# Nanobody variants against a DUF4296 domain-containing protein

The target is a DUF4296 domain-containing protein from Phaeodactylibacter sp.

Target sequence: MHKWFLGFFVLLFLTIAACKPRPARLPIEEKQLISVLIDVHVAEAAVQGLRGHTKDSIINLYYEQICQIHGLERATFESAMESLREDPVRLEKLYNEVMKEMERREAAQE

Starting nanobody, numbered sequentially along the chain: QVQLQESGGGLVQSGGSLRLSCAASRNIIRSAAFGWYRQAPGNQRELVASIFIDGDTRYVDSVKGRFTISRDIAENTVYLQMNSLNPEDTAVYYCKGLRLEGYSLVKYWGKGTQVTVSS

Modelled complex:
């Protein structure tokens, strides 16, 4: 009797704890994602003068190259970008770190 | 689009102070990073100080302890307080804004303001 009651409460608490809200994880580690986003920024800037399906074709080639360089599956990259697109507060915080890293790299090259 | 306008430059004696202002044409100070750059004749443009979206600041070694970057979000303005000026600080000073638009960081440059430090 006593052991069954304790087992029931422990199971109930485990299910409640498993349902507690947690911050969503991005499918790419943050340090790597910062490097990926620096490359995305460069690619986006490189296509700004293009339009229509030519722009779409070239940016898509750059994204494939970014995935190859970073050892990422394309689906993982797309999932991360979609998650950021849907969370502008997270995107802004992450790009603040991107800006800091870009400045650090520029200073190291001087 | 976004325009940056520097002011507060001029002629000052060595050891003096100046405060540069960078007014933005749109309400972007809260959501953009800013930097002050300078260019002396015959030199490349160099970073002097930065302020990031989270308010963190950075300085090059040559100005640490003498210069302070700050912002006033309500006035839509970024500042550079320059103390203990010396002739090597003589340059055109530029304000740069960096704003996230989509996944791209868009750069905005001011027209520059001349700072001249006499010995």
């Amino acid at each position: 009797m006593h052991k069954w009651f304790l087992g029931f409460f422990v199971l109930l608490f485990l299910t409640i704890a498993a349902c507690k809200p947690r911050p969503a994880r991005l499918p790419i580690e943050e340090k790597q994602l910062i490097s990926v986003l620096i490359d995305v920024h460069v690619a986006e800037a490189a296509v700004q003068g293009l339009r229509g399906h030519t722009k779409d074709s070239i940016i898509n080639l750059y994204y494939e190259q970014i995935c190859q360089i970073h050892g990422l599956e394309r689906a993982t990259f797309e999932s991360a970008m979609e998650s950021l697109r849907e969370d502008p507060v997270r995107l802004e915080k992450l790009y603040n770190e991107v800006m800091k890293e870009m400045e650090r790299r520029e200073a190291a090259q001087e | 689009q976004v325009q940056l306008q520097e002011s507060g430059g001029g002629l000052v004696q060595s050891g003096g102070s100046l405060r540069l202002s960078c007014a933005a044409s749109r309400n972007i100070i809260r959501s953009a990073a800013f930097g002050w750059y300078r260019q002396a004749p015959g030199n490349q443009r160099e970073l002097v100080a930065s302020i990031f979206i989270d308010g963190d600041t950075r300085y090059v070694d040559s100005v640490k302890g003498r210069f302070t970057i700050s912002r006033d979000i309500a006035e839509n303005t970024v500042y550079l307080q320059m103390n203990s000026l010396n002739p090597e600080d003589t340059a055109v000073y530029y304000c740069k804004g960096l704003r996230l638009e989509g996944y791209s960081l868009v750069k905005y440059w001011g027209k520059g303001t001349q700072v001249t430090v006499s010995s």

All structures and binding outcomes here are computed predictions, not measurements.

## CDR3 beside the target's Leu91 and Tyr95

The first variant changes the binder's Leu100 to Asn. This CDR3 leucine rests against the target's Leu91 and Tyr95. The variant's predicted grip is looser than that of the starting design, which remains the incumbent, the best design so far. Asn100 touches only Tyr95, and the binder's Tyr103 loses both its contact with Leu91 and its backbone hydrogen bond to Tyr95. The cost may lie partly in this disturbance to the neighbouring loop.

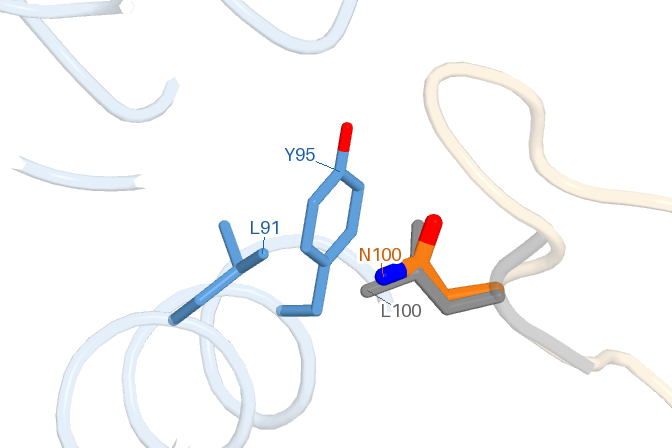
Leu100 to Asn beside the target's Leu91 and Tyr95, with the old side chain gray, the new one orange and target residues blue. Each close-up shows one of several predicted models, with close polar atoms joined by dashes; a bond that most other predictions lack is treated as absent in the text.

## CDR2 along the target's Met99, Lys100 and Glu103

The binder's Ser50, which hydrogen bonds to the target's Glu103, changes to Tyr. Relative to the incumbent, this is likely very detrimental to binding. The variant has no reliable placement on the target. Tyrosine keeps a hydroxyl but carries it on a large ring, for which there may be no room.

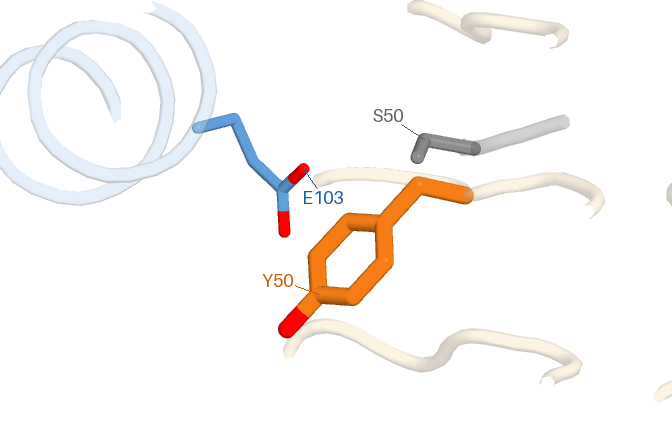
Ser50 to Tyr, with the target's Glu103.

Next, the binder's Phe52 changes to His. The phenyl ring lies against the target's Met99, Lys100 and Glu103. The computed result is a large loss relative to the incumbent, and the complex becomes too uncertain to assign contacts. A smaller, more polar ring is plausibly a poor partner for methionine and the hydrocarbon stem of lysine.

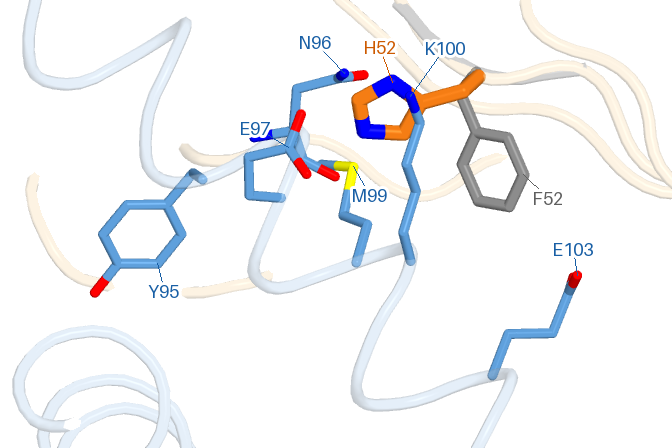
Phe52 to His, overlaid on the earlier pose near the target's Met99, Lys100 and Glu103.

Consider Phe52 to Trp, at the same binder position against those three target residues. It is predicted to hurt binding badly, again leaving no dependable binding mode. Tryptophan offers ample nonpolar surface, so together with histidine it suggests that ring size and shape matter here, beyond aromatic character.

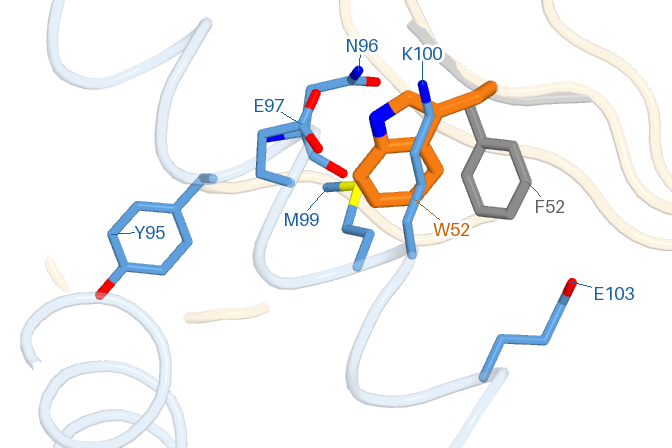
Phe52 to Trp, overlaid on the earlier pose near the target's Met99, Lys100 and Glu103.

The binder's Asp56 lies against the target's Lys100 and forms a salt bridge with it. Under Asp56 to Phe, predicted affinity goes down sharply, and the nanobody's position becomes uncertain. Phenylalanine cannot pair with the lysine's positive charge, and either that loss or the added bulk could be responsible.

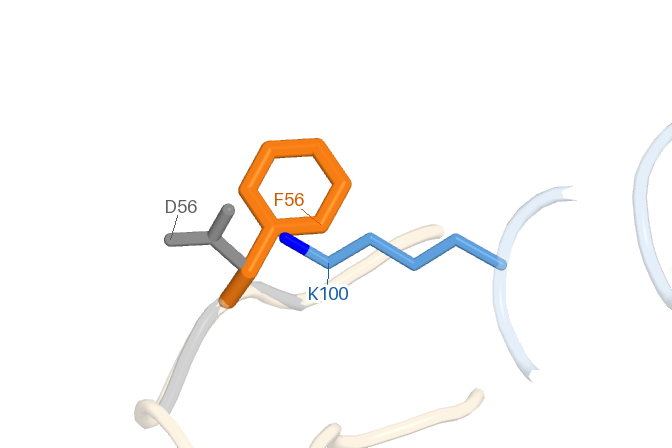
Asp56 to Phe, overlaid on the earlier pose beside the target's Lys100.

## CDR3 at the target's Glu44, Ala45 and Gln48

The binder's Ser104, which only grazes the target's His41, Glu44 and Ala45, changes to Leu. The modelled grip is tighter than before, and this variant becomes the incumbent. Leu104 settles against Glu44, Ala45 and Gln48, while the binder's Tyr103 gains contacts with the target's Val40 and Glu44. Leucine probably covers helix surface that serine is too short to reach, including the alanine methyl and the carbon stems of the polar side chains.

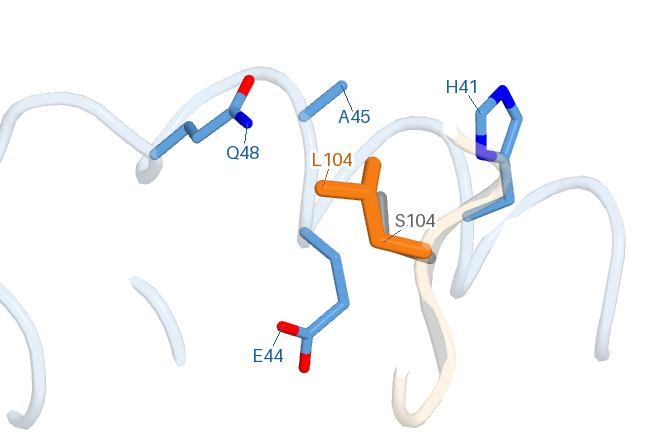
Ser104 to Leu, with the target's His41, Glu44, Ala45 and Gln48.

## The surroundings of the target's Met99 and Lys100

With Leu104 in place, the binder's Arg58 changes to Trp. This CDR2 arginine lies along the target's Lys100, hydrogen bonds to its backbone and forms a salt bridge with the target's Glu103. The change is likely detrimental to binding, and the incumbent stays. Trp58 merely brushes Glu103. The rigid ring seems to give up the polar contacts without finding a surface to lie on.

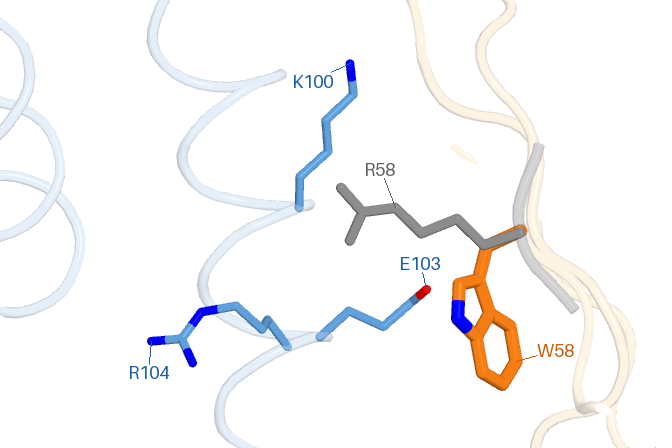
Arg58 to Trp, with the target's Lys100, Glu103 and Arg104.

Two binder changes come together: Phe52 to Ile and Leu98 to Asn. In the incumbent, Phe52 touches the target's Met99 and Lys100, and Leu98 of CDR3 also touches Met99. The predicted result is a large loss, with no trustworthy arrangement of the complex. Altering two nonpolar partners of Met99 may undo the packing around it, though neither change can be blamed alone.

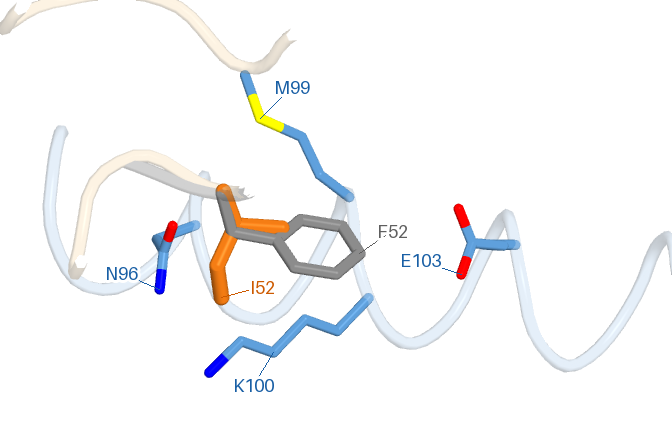
Phe52 to Ile, overlaid on the earlier pose near the target's Asn96, Met99, Lys100 and Glu103.

Now take the binder's Phe52 to Trp together with Tyr103 to Arg. Phe52 sits against the target's Met99 and Lys100. Tyr103 contacts the target's Val40, Glu44, Met81, Leu91 and Tyr95, hydrogen bonding to the Met81 backbone and, through its own backbone, to Tyr95. The pair is predicted to hurt binding severely, and no credible pose emerges. A charge in this mostly nonpolar pocket looks unfavourable, but Trp52 alone already gives a large loss in the starting design, so the arginine's effect is unresolved.

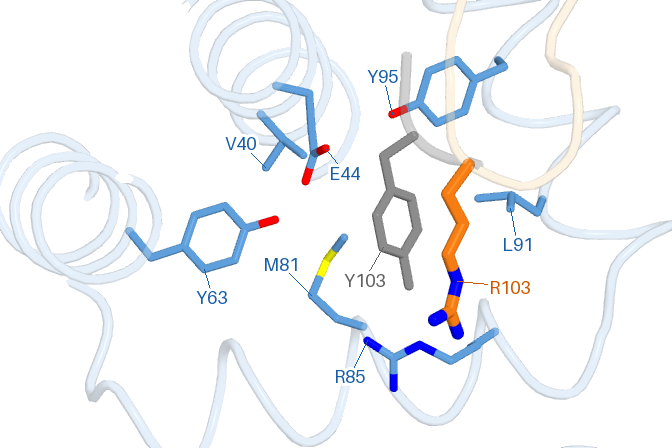
Tyr103 to Arg, overlaid on the earlier pose among the target's Val40, Glu44, Met81, Leu91 and Tyr95.

The binder's Phe52, still against the target's Met99 and Lys100, changes to Thr. Computed affinity goes down relative to the incumbent. The nanobody adopts a different pose, in which Thr52 meets the target's Pro88. Threonine may be too small to hold the original arrangement, and the result says little about how it would fit beside Met99.

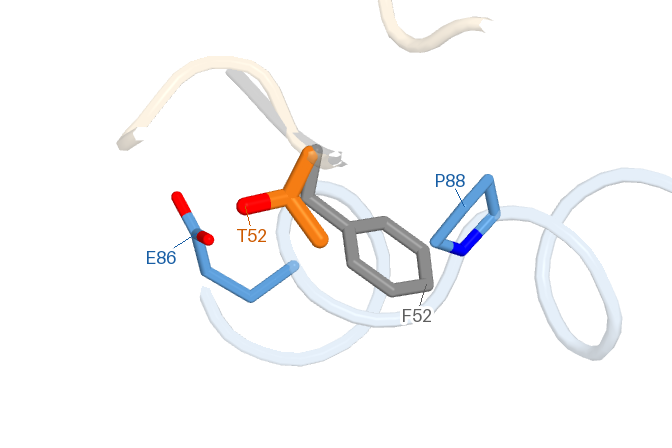
Phe52 to Thr, with the old binder overlaid on the new pose near the target's Glu86 and Pro88.

The next variant pairs the binder's Phe52 to Tyr with Gly102 to Ser. Phe52 contacts the target's Met99 and Lys100, while Gly102 in CDR3 just skims the target's Leu91. The predicted grip is much looser than the incumbent's. Tyr52 keeps both contacts and adds packing and a hydrogen bond with the target's Glu103, and Ser102 still only skims Leu91. The binder's Arg58, however, loses its packing and hydrogen bond with Lys100. These shifts hardly explain so large a loss. The new hydroxyl may crowd its neighbours, or the loop may need glycine's flexibility.

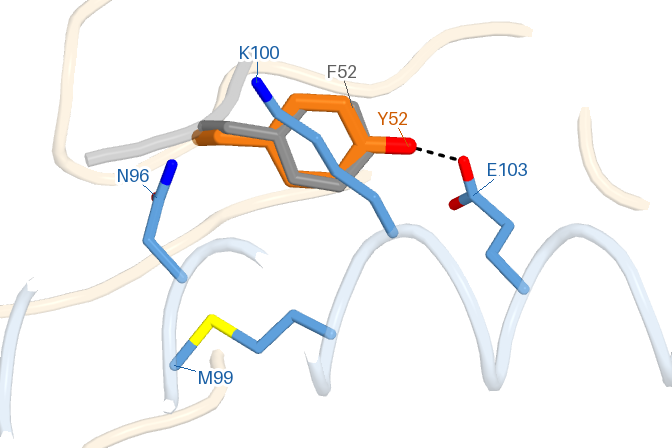
Phe52 to Tyr, with the target's Asn96, Met99, Lys100 and Glu103.

## CDR3 and the pocket around the target's Met81

The binder's Leu98 changes to Met and its Tyr103 to Phe. Leu98 touches the target's Met99. Tyr103 sits among the target's Val40, Glu44, Met81, Leu91 and Tyr95, with hydrogen bonds to the Met81 backbone and to Tyr95. The pair is likely beneficial for binding, and it is carried forward as the incumbent.

Met98 keeps the Met99 contact. Phe103 gives up the hydrogen bond to Met81, retains its other contacts and adds the target's Leu37, Leu84 and Arg85. Without a hydroxyl, the ring may seat more fully in this hydrophobic pocket, although the gain belongs to the two changes jointly.

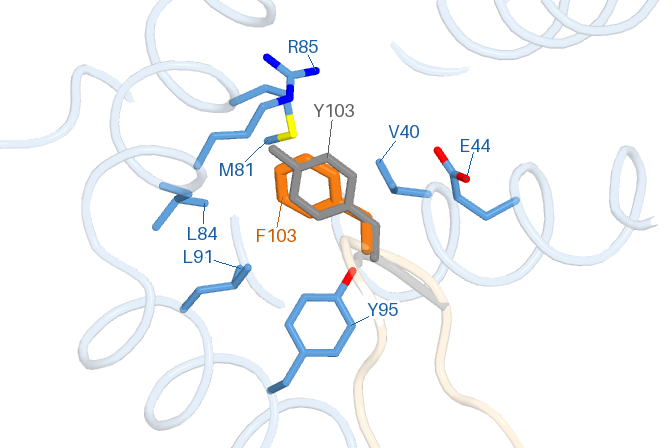
Tyr103 to Phe among the target's Val40, Glu44, Met81, Leu84, Arg85, Leu91 and Tyr95.

## The polar contacts of CDR2

The binder's Asp54 changes to Glu. The aspartate touches the target's Asn96, hydrogen bonds to it through side chain and backbone, and forms a salt bridge with the target's Lys100, close to the like-charged Glu97. The modelled result is parity with the incumbent, so Asp54 stays.

Glu54 keeps its packing and backbone bond with Asn96 and reaches the target's Lys93, but loses the side-chain bond and salt bridge, and remains near Glu97. The binder's Asp56 gains a hydrogen bond to Asn96 while also nearing Glu97, and Phe103 loses touch with the target's Glu44. The gains and losses appear to cancel.

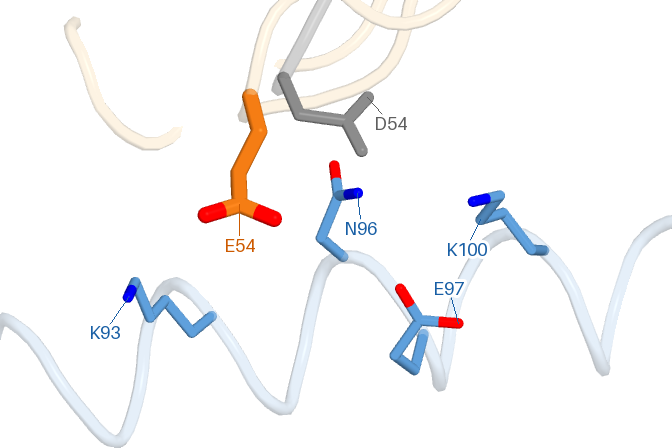
Asp54 to Glu, with the target's Lys93, Asn96, Glu97 and Lys100.

Consider the binder's Arg58 to Asn. The arginine has its packing and backbone-directed hydrogen bond with the target's Lys100, plus the salt bridge to the target's Glu103. Predicted binding is essentially unchanged, and the incumbent keeps Arg58. Asn58 makes only a hydrogen bond to Glu103. Set beside the tryptophan result, this suggests that the position suits a polar partner for the target but does not require a charge.

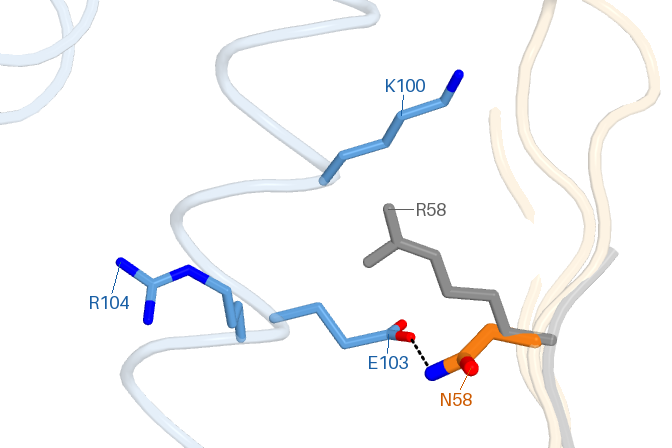
Arg58 to Asn, with the target's Lys100, Glu103 and Arg104.

## CDR3 and CDR1 along the target's Leu91 to Met102

The binder's Leu100 to Asn returns, now alongside Met98, Phe103 and Leu104. As before, the leucine rests on the target's Leu91 and Tyr95. Predicted affinity goes up, and this variant becomes the incumbent.

Asn100 again touches only Tyr95. The binder's Phe103 loses its packing against Tyr95 but keeps the Leu91 contact and the backbone hydrogen bond, both of which Tyr103 lost in the first variant. A better anchored loop may explain why asparagine is now tolerated, though the contacts do not explain the gain. The same change can have opposite effects in different surroundings.

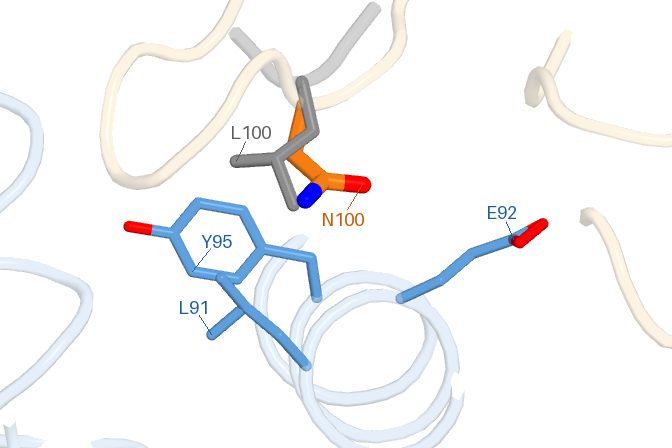
Leu100 to Asn, with the target's Leu91, Glu92 and Tyr95.

The binder's Leu105, set against the target's His41, Tyr95, Met99 and Met102, changes to Met. The computed grip is about as tight as before, and Leu105 is retained. Met105 keeps all these contacts except Met102, while the binder's Ala33 loses contact with the target's Met99. A flexible hydrophobic side chain of similar size apparently does much the same job.

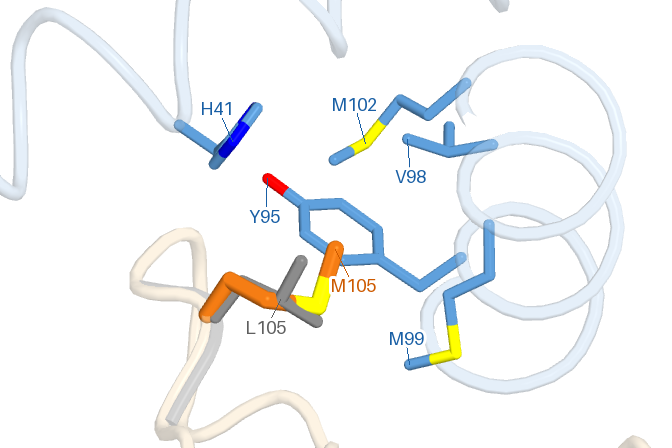
Leu105 to Met, with the target's His41, Tyr95, Met99 and Met102.

In CDR1, the binder's Ser31 changes to Tyr. The serine makes only glancing contact with the target's Glu92. The change is likely neutral for binding and is not carried forward. Tyr31 also just grazes Glu92, although the binder's Phe103 regains its packing against the target's Tyr95. At this edge of the interface, a bigger side chain seems to find little to engage.

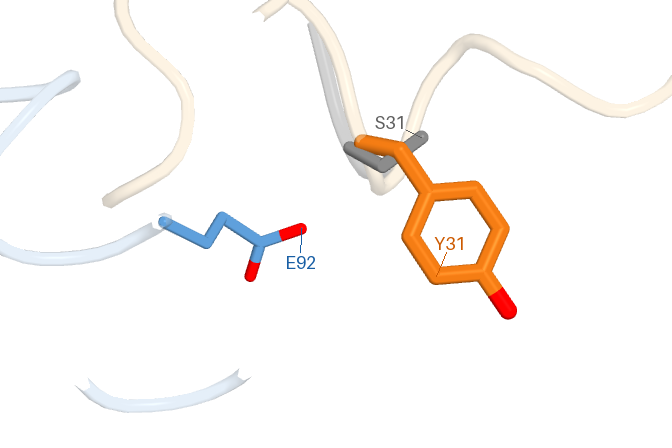
Ser31 to Tyr, beside the target's Glu92.

## What the predictions favor

The best design carries four CDR3 changes: Leu98 to Met, Leu100 to Asn, Tyr103 to Phe and Ser104 to Leu. It is predicted to bind far better than the starting nanobody, and its interface is modelled with confidence.

Final sequence: QVQLQESGGGLVQSGGSLRLSCAASRNIIRSAAFGWYRQAPGNQRELVASIFIDGDTRYVDSVKGRFTISRDIAENTVYLQMNSLNPEDTAVYYCKGMRNEGFLLVKYWGKGTQVTVSS

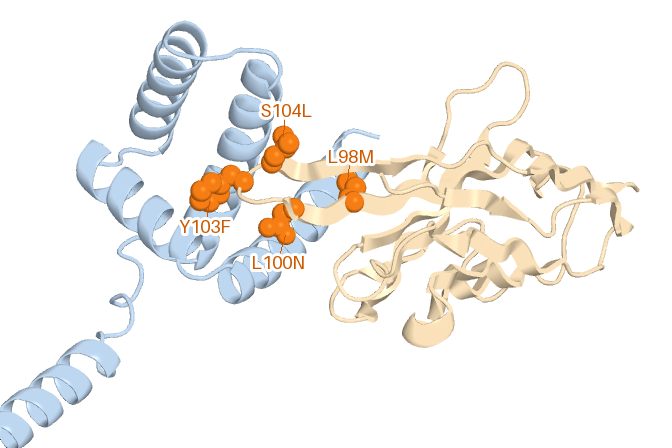
The final complex, with the target pale blue, the binder pale orange and the side chains that differ from the start as orange spheres.

On this helical surface, the predictions favor a largely hydrophobic CDR3. The binder's Phe103, introduced together with Met98, occupies the pocket formed by the target's Leu37, Val40, Glu44, Met81, Leu84, Arg85 and Leu91, and its backbone hydrogen bonds to Tyr95. Leucine at binder position 104 covers the target's Glu44, Ala45 and Gln48, and either leucine or methionine at 105 lies against His41, Tyr95 and Met99. Asparagine at binder position 100 is favored only in the remodelled loop.

In CDR2, they favor keeping Phe52 and Ile53 against the target's Met99, with polar residues around them. These are a small Ser50 facing the target's Glu103, Asp or Glu at 54 beside its Asn96, Asp56 paired with its Lys100, and Arg or Asn at 58.

The changes to avoid are bulky aromatics at binder positions 50, 56 and 58, and replacements for Phe52, since every variant altering it is predicted to bind worse. Extra bulk at the peripheral position 31 brings no predicted benefit, whereas enlarging position 104, which has target surface within reach, does.